User: A loop proline sits among the aromatic side chains of this site on a Clostridium metal-binding protein. How does the nanobody meet it?

Target sequence: MYKIESHVVMTTTEDYIENYVDVPKFLGYCKKCDSYEKNWSCPEFNFDAKEFWEKYKYVYIIGTKVIFDKDVISGLGDMEVAKEQMQEALWKEKKVLMEKLWKLEEEYPGAISLSAGSCKLCKTCQRQMNNPCIHPDKMRYSIESIGGDVGKTLSQLLGIELQWAKDGKLPEYYTLVSGLLTNKGDIAIEF

Starting nanobody: QVQLQESGGGLVQTGGSLRLSCKASGRRSTFYYMAWSRQAPGKQREFVASINWRLGPAYYSGSVKGRFTVSRDNAKETVYLQMNDLKPEDSAVYYCAAGTPGKKNVGTLEFDYWGRGTQVTVSS

This is the structural model for those sequences.
Amino acid sequence: MYKIESHVVMTTTEDYIENYVDVPKFLGYCKKCDSYEKNWSCPEFNFDAKEFWEKYKYVYIIGTKVIFDKDVISGLGDMEVAKEQMQEALWKEKKVLMEKLWKLEEEYPGAISLSAGSCKLCKTCQRQMNNPCIHPDKMRYSIESIGGDVGKTLSQLLGIELQWAKDGKLPEYYTLVSGLLTNKGDIAIEF
Amino acid sequence: QVQLQESGGGLVQTGGSLRLSCKASGRRSTFYYMAWSRQAPGKQREFVASINWRLGPAYYSGSVKGRFTVSRDNAKETVYLQMNDLKPEDSAVYYCAAGTPGKKNVGTLEFDYWGRGTQVTVSS
Repeated sequence: MYKIESHVVMTTTEDYIENYVDVPKFLGYCKKCDSYEKNWSCPEFNFDAKEFWEKYKYVYIIGTKVIFDKDVISGLGDMEVAKEQMQEALWKEKKVLMEKLWKLEEEYPGAISLSAGSCKLCKTCQRQMNNPCIHPDKMRYSIESIGGDVGKTLSQLLGIELQWAKDGKLPEYYTLVSGLLTNKGDIAIEF
Repeated sequence: QVQLQESGGGLVQTGGSLRLSCKASGRRSTFYYMAWSRQAPGKQREFVASINWRLGPAYYSGSVKGRFTVSRDNAKETVYLQMNDLKPEDSAVYYCAAGTPGKKNVGTLEFDYWGRGTQVTVSS
């Protein structure tokens, strides 16, 4: 039904903060999200997002391109059925990606991953009950939750064109954007 | 083996401030929470604050929220508790703890490792 392409770019966190991070702007978008203050991976935080980036020297940006087979998509005959299958594939691949990133953190002590989108580990996040996260080993922040411009990152840093569903057509691919923050500049990332 | 060592306790007047430190040694890099608990004479140990060791989100008991701040320094392998606007009822032995929360007891934190504690005494 689909294939995966991985795209990896490294830059310094200093350069990334300067060119791609705008905490007030992206907090404004987060405030409109259903997950705002209901999910521990989402703002508001009890830490400064810019300072979070500054703990690390390098960020590896990882674009996971999920490319759908045109023949399979066109053969479904129903746009809503196709959307559901694409969403299922993206959910599956997000889970696979996060497991690979957690393993990478074990290989490179001191590194921390950035998830593609908000945490989905629980049906109802413990933040809604004002309790600590019950998956502290697995919950991660996304690039956008700490102020990163994912759209600009995708187009300008990864060189991947954004595609949107419009006019009765589904995009040919979706890209999951994740990352790895580290103080080592020589990490080999192969997914 | 993980060993936790608290420091920074002492005597302080009401309204004053103290900063507690807890250094972890012999660690596995897989600590999930570091936390502070306290125990006054004749009372049960109570949760004070915790912090996700790697990511930084913090949780506070109602009695200390707004007055206490937990923070971490990964390079020094140390967690801190900044205690401001101290009151006599804050007098206790403060313990550092580390581990993961128990799934059965959401809202309570069960810890695998405990320090020896440091005394905090707040005078009138």

Model: The binder's Tyr32 and Tyr33 rest on that proline, target Pro136, and binder Asn52 hydrogen-bonds to its backbone. Numbering runs sequentially along each chain, without an antibody scheme. All structures and binding effects here are computed, not measured.

User: What do Leu55→Tyr and Ala58→Phe do in CDR2? Leu55 lies against target Ile112, Met139 and Tyr141, while Ala58 grazes Asn46.

Model: The pair is predicted to be harmful, so the start remains the working design. No reliable pose emerges; two added rings may crowd the loop.

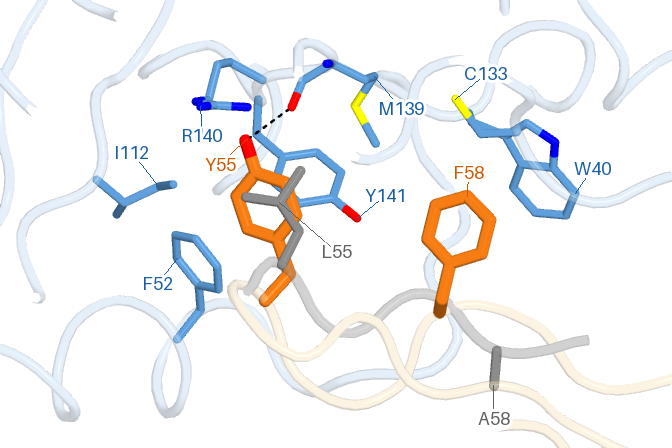
Leu55→Tyr and Ala58→Phe near target Ile112, Met139 and Tyr141, with old side chains gray, new ones orange and target residues blue. Only one of the repeated predictions is pictured each time, with dashes for its possible hydrogen bonds; the text follows the consensus of the predictions, so the two can differ.

User: And Tyr33→Leu in CDR1 with Asn105→Met in CDR3? Tyr33 touches target Pro136; Asn105 has no lasting contact.

Model: This is superior by the score and becomes the working design. Leu33 still covers the proline, Met105 finds no partner, and binder Tyr59 loses its hydrogen bond to target Asn130. The contacts don't explain the gain.

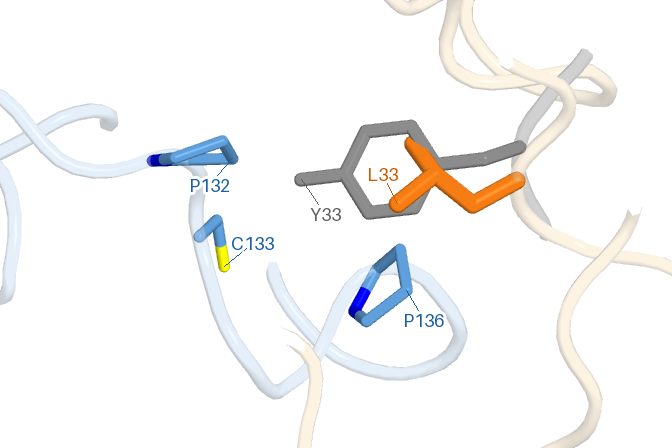
Tyr33→Leu beside target Pro132, Cys133 and Pro136.

User: What about Tyr32→Ala and Asn52→His? Tyr32 covers target Pro136 and Asp137, and Asn52 bonds to the proline's backbone.

Model: They are predicted to be very harmful, leaving placement uncertain. Alanine offers less packing surface, and histidine may not reproduce asparagine's hydrogen bond.

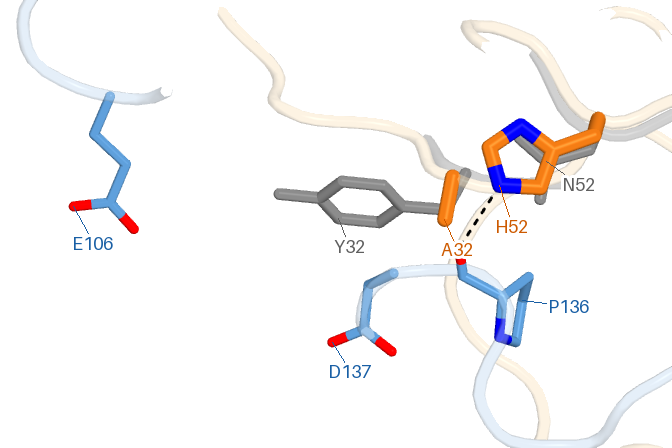
Tyr32→Ala and Asn52→His near target Pro136 and Asp137.

User: Suppose Tyr32→Asp accompanies Asn52→His, at those same contacts?

Model: That is far inferior by the score, again without a dependable pose. Aspartate could repel target Asp137, though the shared His52 is also suspect.

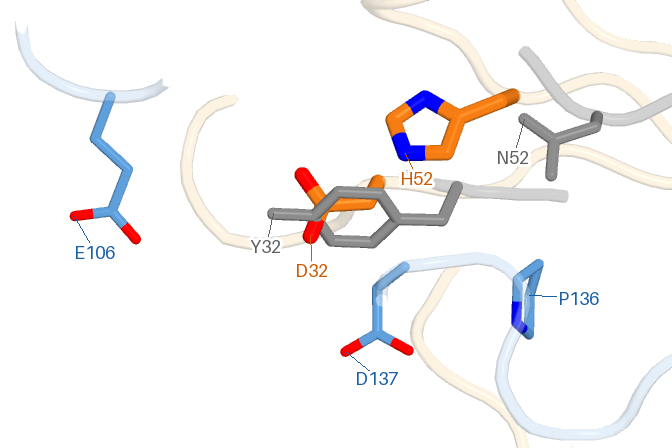
Tyr32→Asp and Asn52→His near target Pro136 and Asp137.

User: How do Tyr32→Ile and Leu55→His fare? The old residues touch target Pro136 and Asp137, and the Ile112, Met139 and Tyr141 patch, respectively.

Model: The round is predicted to be strongly harmful. No convincing complex forms, perhaps because polar histidine suits that greasy patch poorly.

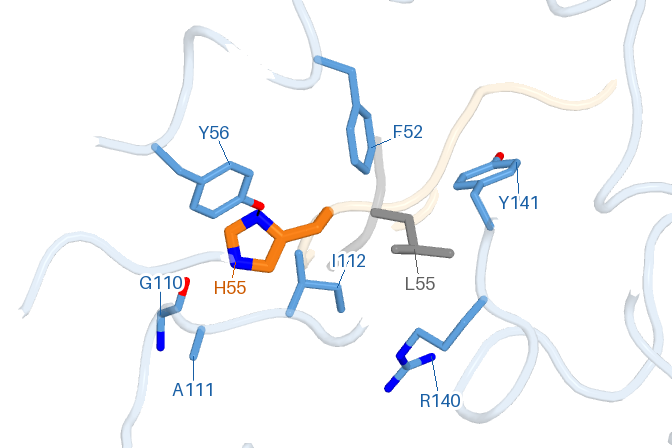
Leu55→His near target Phe52, Ile112 and Tyr141.

User: What of Leu33→Tyr with Ala58→Gly? Leu33 sits on target Pro136, and Ala58's backbone now bonds to Asn46.

Model: It is inferior by the score, with an unresolved pose. Leucine may fit the proline better, or glycine may loosen CDR2.

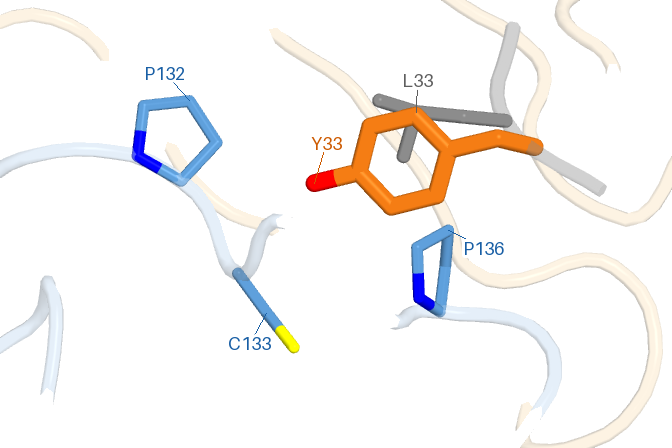
Leu33→Tyr beside target Pro132, Cys133 and Pro136.

User: And Arg54→Gly with Tyr59→Leu? Arg54 forms salt bridges with target Glu105 and Glu106, despite nearby Arg140; Tyr59 leans on Trp40 and Pro132.

Model: Together they are predicted to be very harmful. The pose is unreliable, plausibly because a charge anchor and an aromatic surface vanish at once.

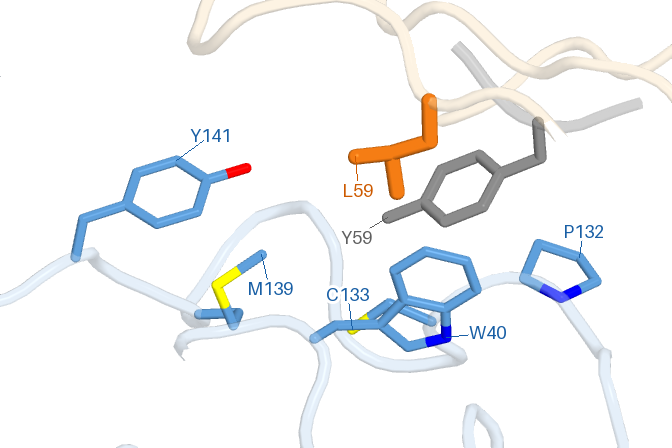
Tyr59→Leu near target Trp40, Pro132 and Cys133.

User: How about Arg54→His, at those glutamates, with Pro101→Ile in CDR3, where proline brushes target Asp137?

Model: By the score this is far inferior, and no clear pose appears. Histidine is shorter and mostly neutral, so it probably cannot replace the salt bridges.

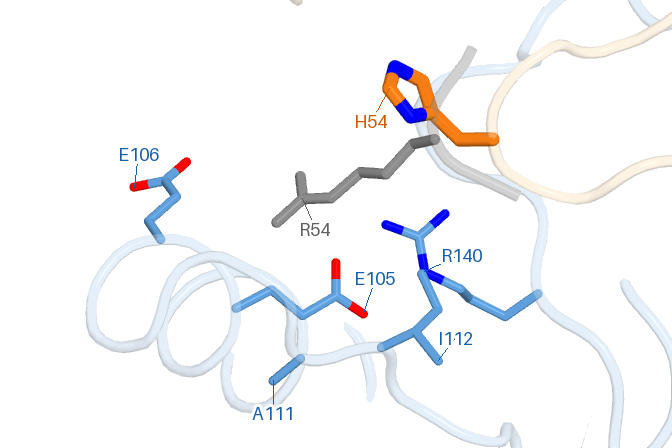
Arg54→His near target Glu105, Glu106 and Arg140.

User: What happens with Tyr32→Ile and Pro57→Gln? Tyr32 lies over target Pro136 and Asp137, and Pro57 against target Phe47.

Model: They are predicted to be very helpful and enter the working design. The pose shifts: Ile32 keeps both contacts, Gln57 meets target Trp40, and the backbones of binder Leu55 and Gly56 bond to target Tyr141 and Asn46, respectively. Removing proline may let CDR2 settle closer. Isoleucine's fit here also points toward His55 as the earlier problem.

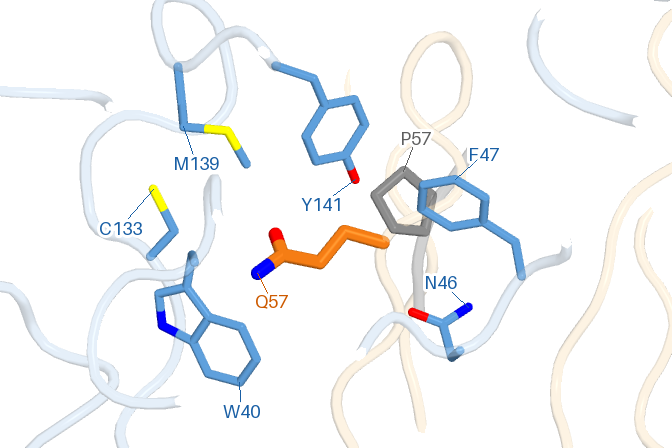
Pro57→Gln near target Trp40, Asn46, Phe47 and Tyr141.

User: Then Ile32→His and Gln57→Val, at target Pro136 and Asp137, and at Trp40, respectively?

Model: The variant is inferior by the score. His32 keeps its neighbors, while Val57 meets target Phe47, Phe52 and Tyr141 in a shifted pose. Both recently gained backbone bonds disappear, as does Leu55's contact with target Met139. New packing and a bond to target Lys55 apparently don't compensate.

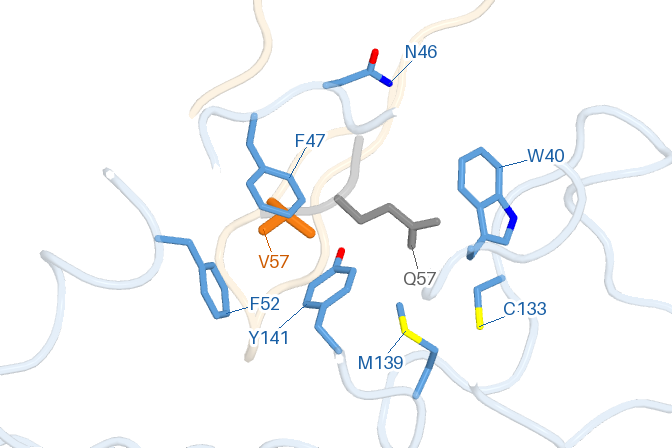
Gln57→Val near target Phe47, Phe52 and Tyr141.

User: What about Pro101→Arg and Gly107→Ala in CDR3? Pro101 now touches target Pro136, and Gly107 skims Ile134.

Model: These are predicted to be helpful and join the working design. Neither new residue holds a steady contact. However, binder Leu55 gains target Phe52, and Gln57 bonds to target Tyr141 as Leu55's bond there disappears. The benefit may be indirect.

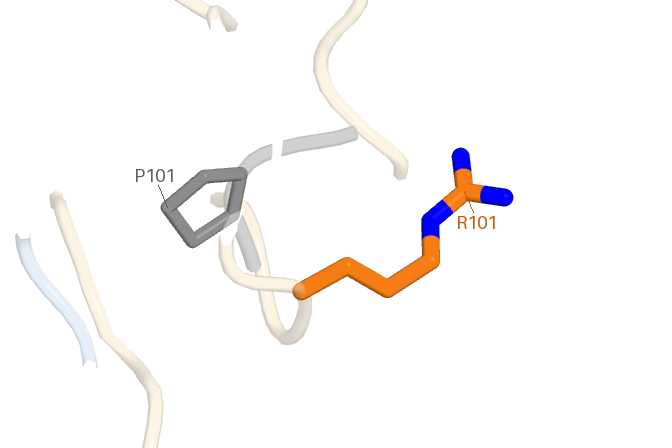
Pro101→Arg, with the old binder laid onto the new pose and no target residue close enough to draw.

User: And Gly102→Arg with Lys104→Val? The old residues only graze target Asp137 and Ile134, respectively.

Model: The pair is predicted to be harmless, about level with the working design, which stays. Neither new side chain engages the target. Binder Tyr59 gains target Asn130 and Asn131 but loses Cys133, and Gln57 loses its bonds to Asn46 and Tyr141; the changes may cancel.

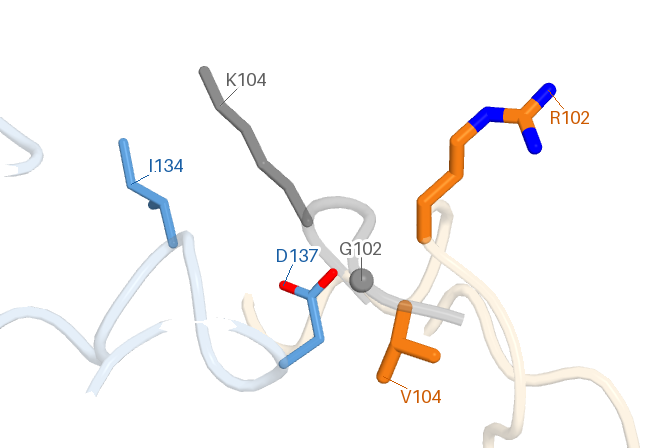
Gly102→Arg and Lys104→Val near target Ile134 and Asp137.

User: What if Lys104→Val, at the edge of target Ile134, comes with Thr108→Gln, where threonine has no stable contact?

Model: That combination is inferior by the score. Val104 brushes Ile134 and Gln108 stays free. Binder Tyr59 makes the same trade, Gln57 loses target Asn46, and Leu55 loses target Phe52, which may tip the balance.

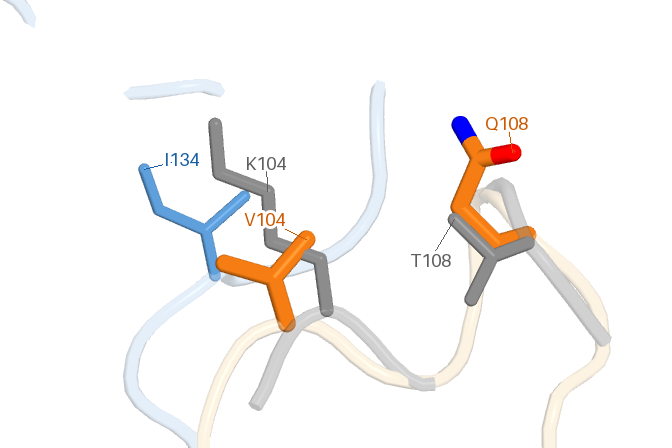
Lys104→Val and Thr108→Gln, with target Ile134.

User: How do Asn52→Lys and Gly102→Ser compare? Asn52 bonds to target Pro136's backbone; Gly102 lies lightly against Asp137.

Model: They are predicted to be severely harmful, with no trustworthy pose. Lysine is probably too long for that bond, and bulkier histidine also accompanies large losses here.

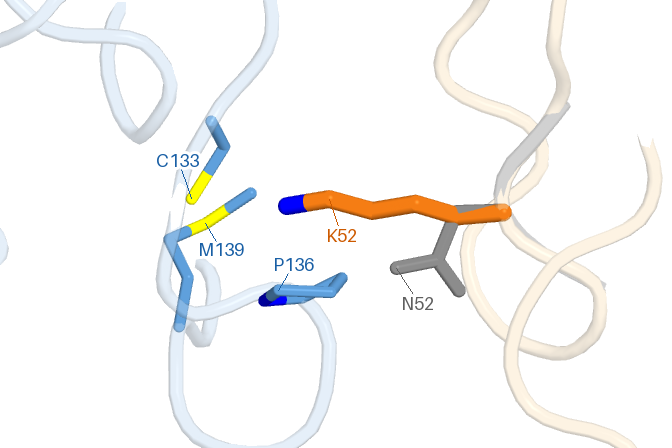
Asn52→Lys near target Cys133, Pro136 and Met139, with the variant laid onto the earlier design's pose.

User: And Ile32→Val with Tyr59→Asn? Ile32 covers target Pro136 and Asp137, while Tyr59 spans Trp40, Pro132 and Cys133.

Model: This round is inferior by the score. Val32 retains both contacts, but Asn59 reaches only Pro132, and Gln57's bonds to target Asn46 and Tyr141 vanish. The tyrosine ring likely supports this stretch of CDR2.

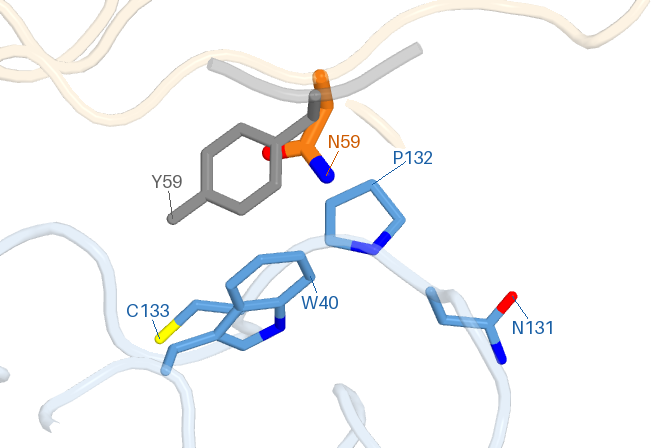
Tyr59→Asn near target Trp40, Pro132 and Cys133.

User: What of Ile32→His, again over target Pro136 and Asp137, with Leu55→Phe? Leu55 nestles among target Phe52, Ile112, Met139 and Tyr141.

Model: The edits are predicted to be very harmful, and placement becomes uncertain. Every ring tried at 55 accompanies a loss, suggesting that shape matters alongside hydrophobicity.

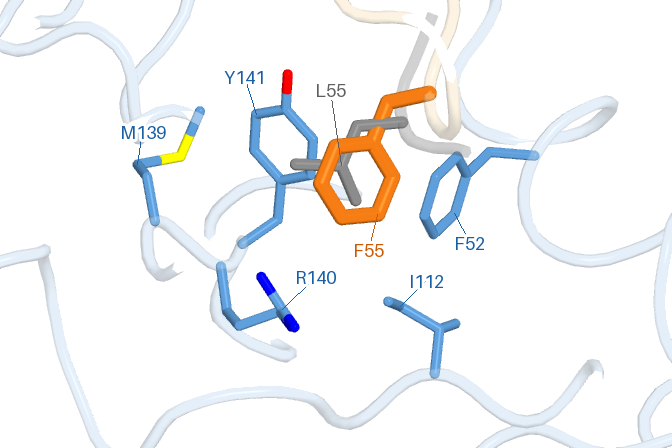
Leu55→Phe among target Phe52, Ile112, Met139 and Tyr141.

User: And Gln57→Tyr with Val106→Tyr? Gln57 touches target Trp40 and bonds to Asn46 and Tyr141; Val106, in CDR3, rests on Pro132.

Model: They are far inferior by the score, without a credible pose. Either ring could crowd the interface, and tyrosine probably cannot duplicate glutamine's bonds.

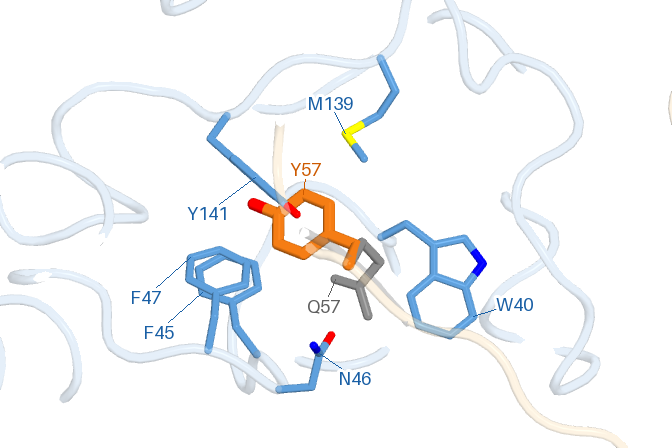
Gln57→Tyr near target Trp40, Asn46 and Tyr141, with the variant laid onto the earlier design's pose.

User: Which design comes out best overall?

Model: The one carrying Tyr32→Ile, Tyr33→Leu, Pro57→Gln, Pro101→Arg, Asn105→Met and Gly107→Ala. It is far superior to the start by the score, with a confidently modelled interface.

Final nanobody: QVQLQESGGGLVQTGGSLRLSCKASGRRSTFILMAWSRQAPGKQREFVASINWRLGQAYYSGSVKGRFTVSRDNAKETVYLQMNDLKPEDSAVYYCAAGTRGKKMVATLEFDYWGRGTQVTVSS

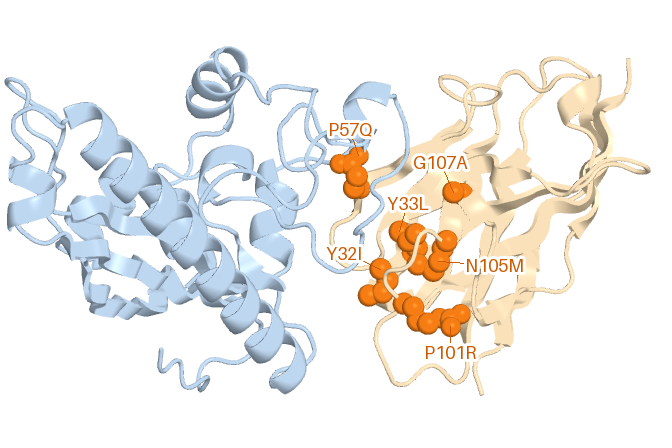
The final complex, target pale blue and binder pale orange, with side chains that differ from the start as orange spheres.

User: What does this target want from a binder?

Model: The predictions favor an interface led by CDR2, though paired edits leave individual credit uncertain. Binder position 52 prefers a short hydrogen-bond donor for target Pro136's backbone, and 54 a long positive side chain for target Glu105. Leucine at 55 suits the hydrophobic patch of target Phe52, Ile112, Met139 and Tyr141. Glutamine at 57 bridges target Asn46 and Tyr141, the flanking backbone also bonds to Asn46, and tyrosine at 59 covers Trp40, Pro132 and Cys133.

In CDR1, branched aliphatic residues at 32 and 33 suit target Pro136. CDR3 contributes little directly beyond Val106, which joins binder framework Phe47 on target Pro132.

The predictions disfavor rings at 55 or 57, larger residues at 52, losing the charge at 54 and shrinking 59.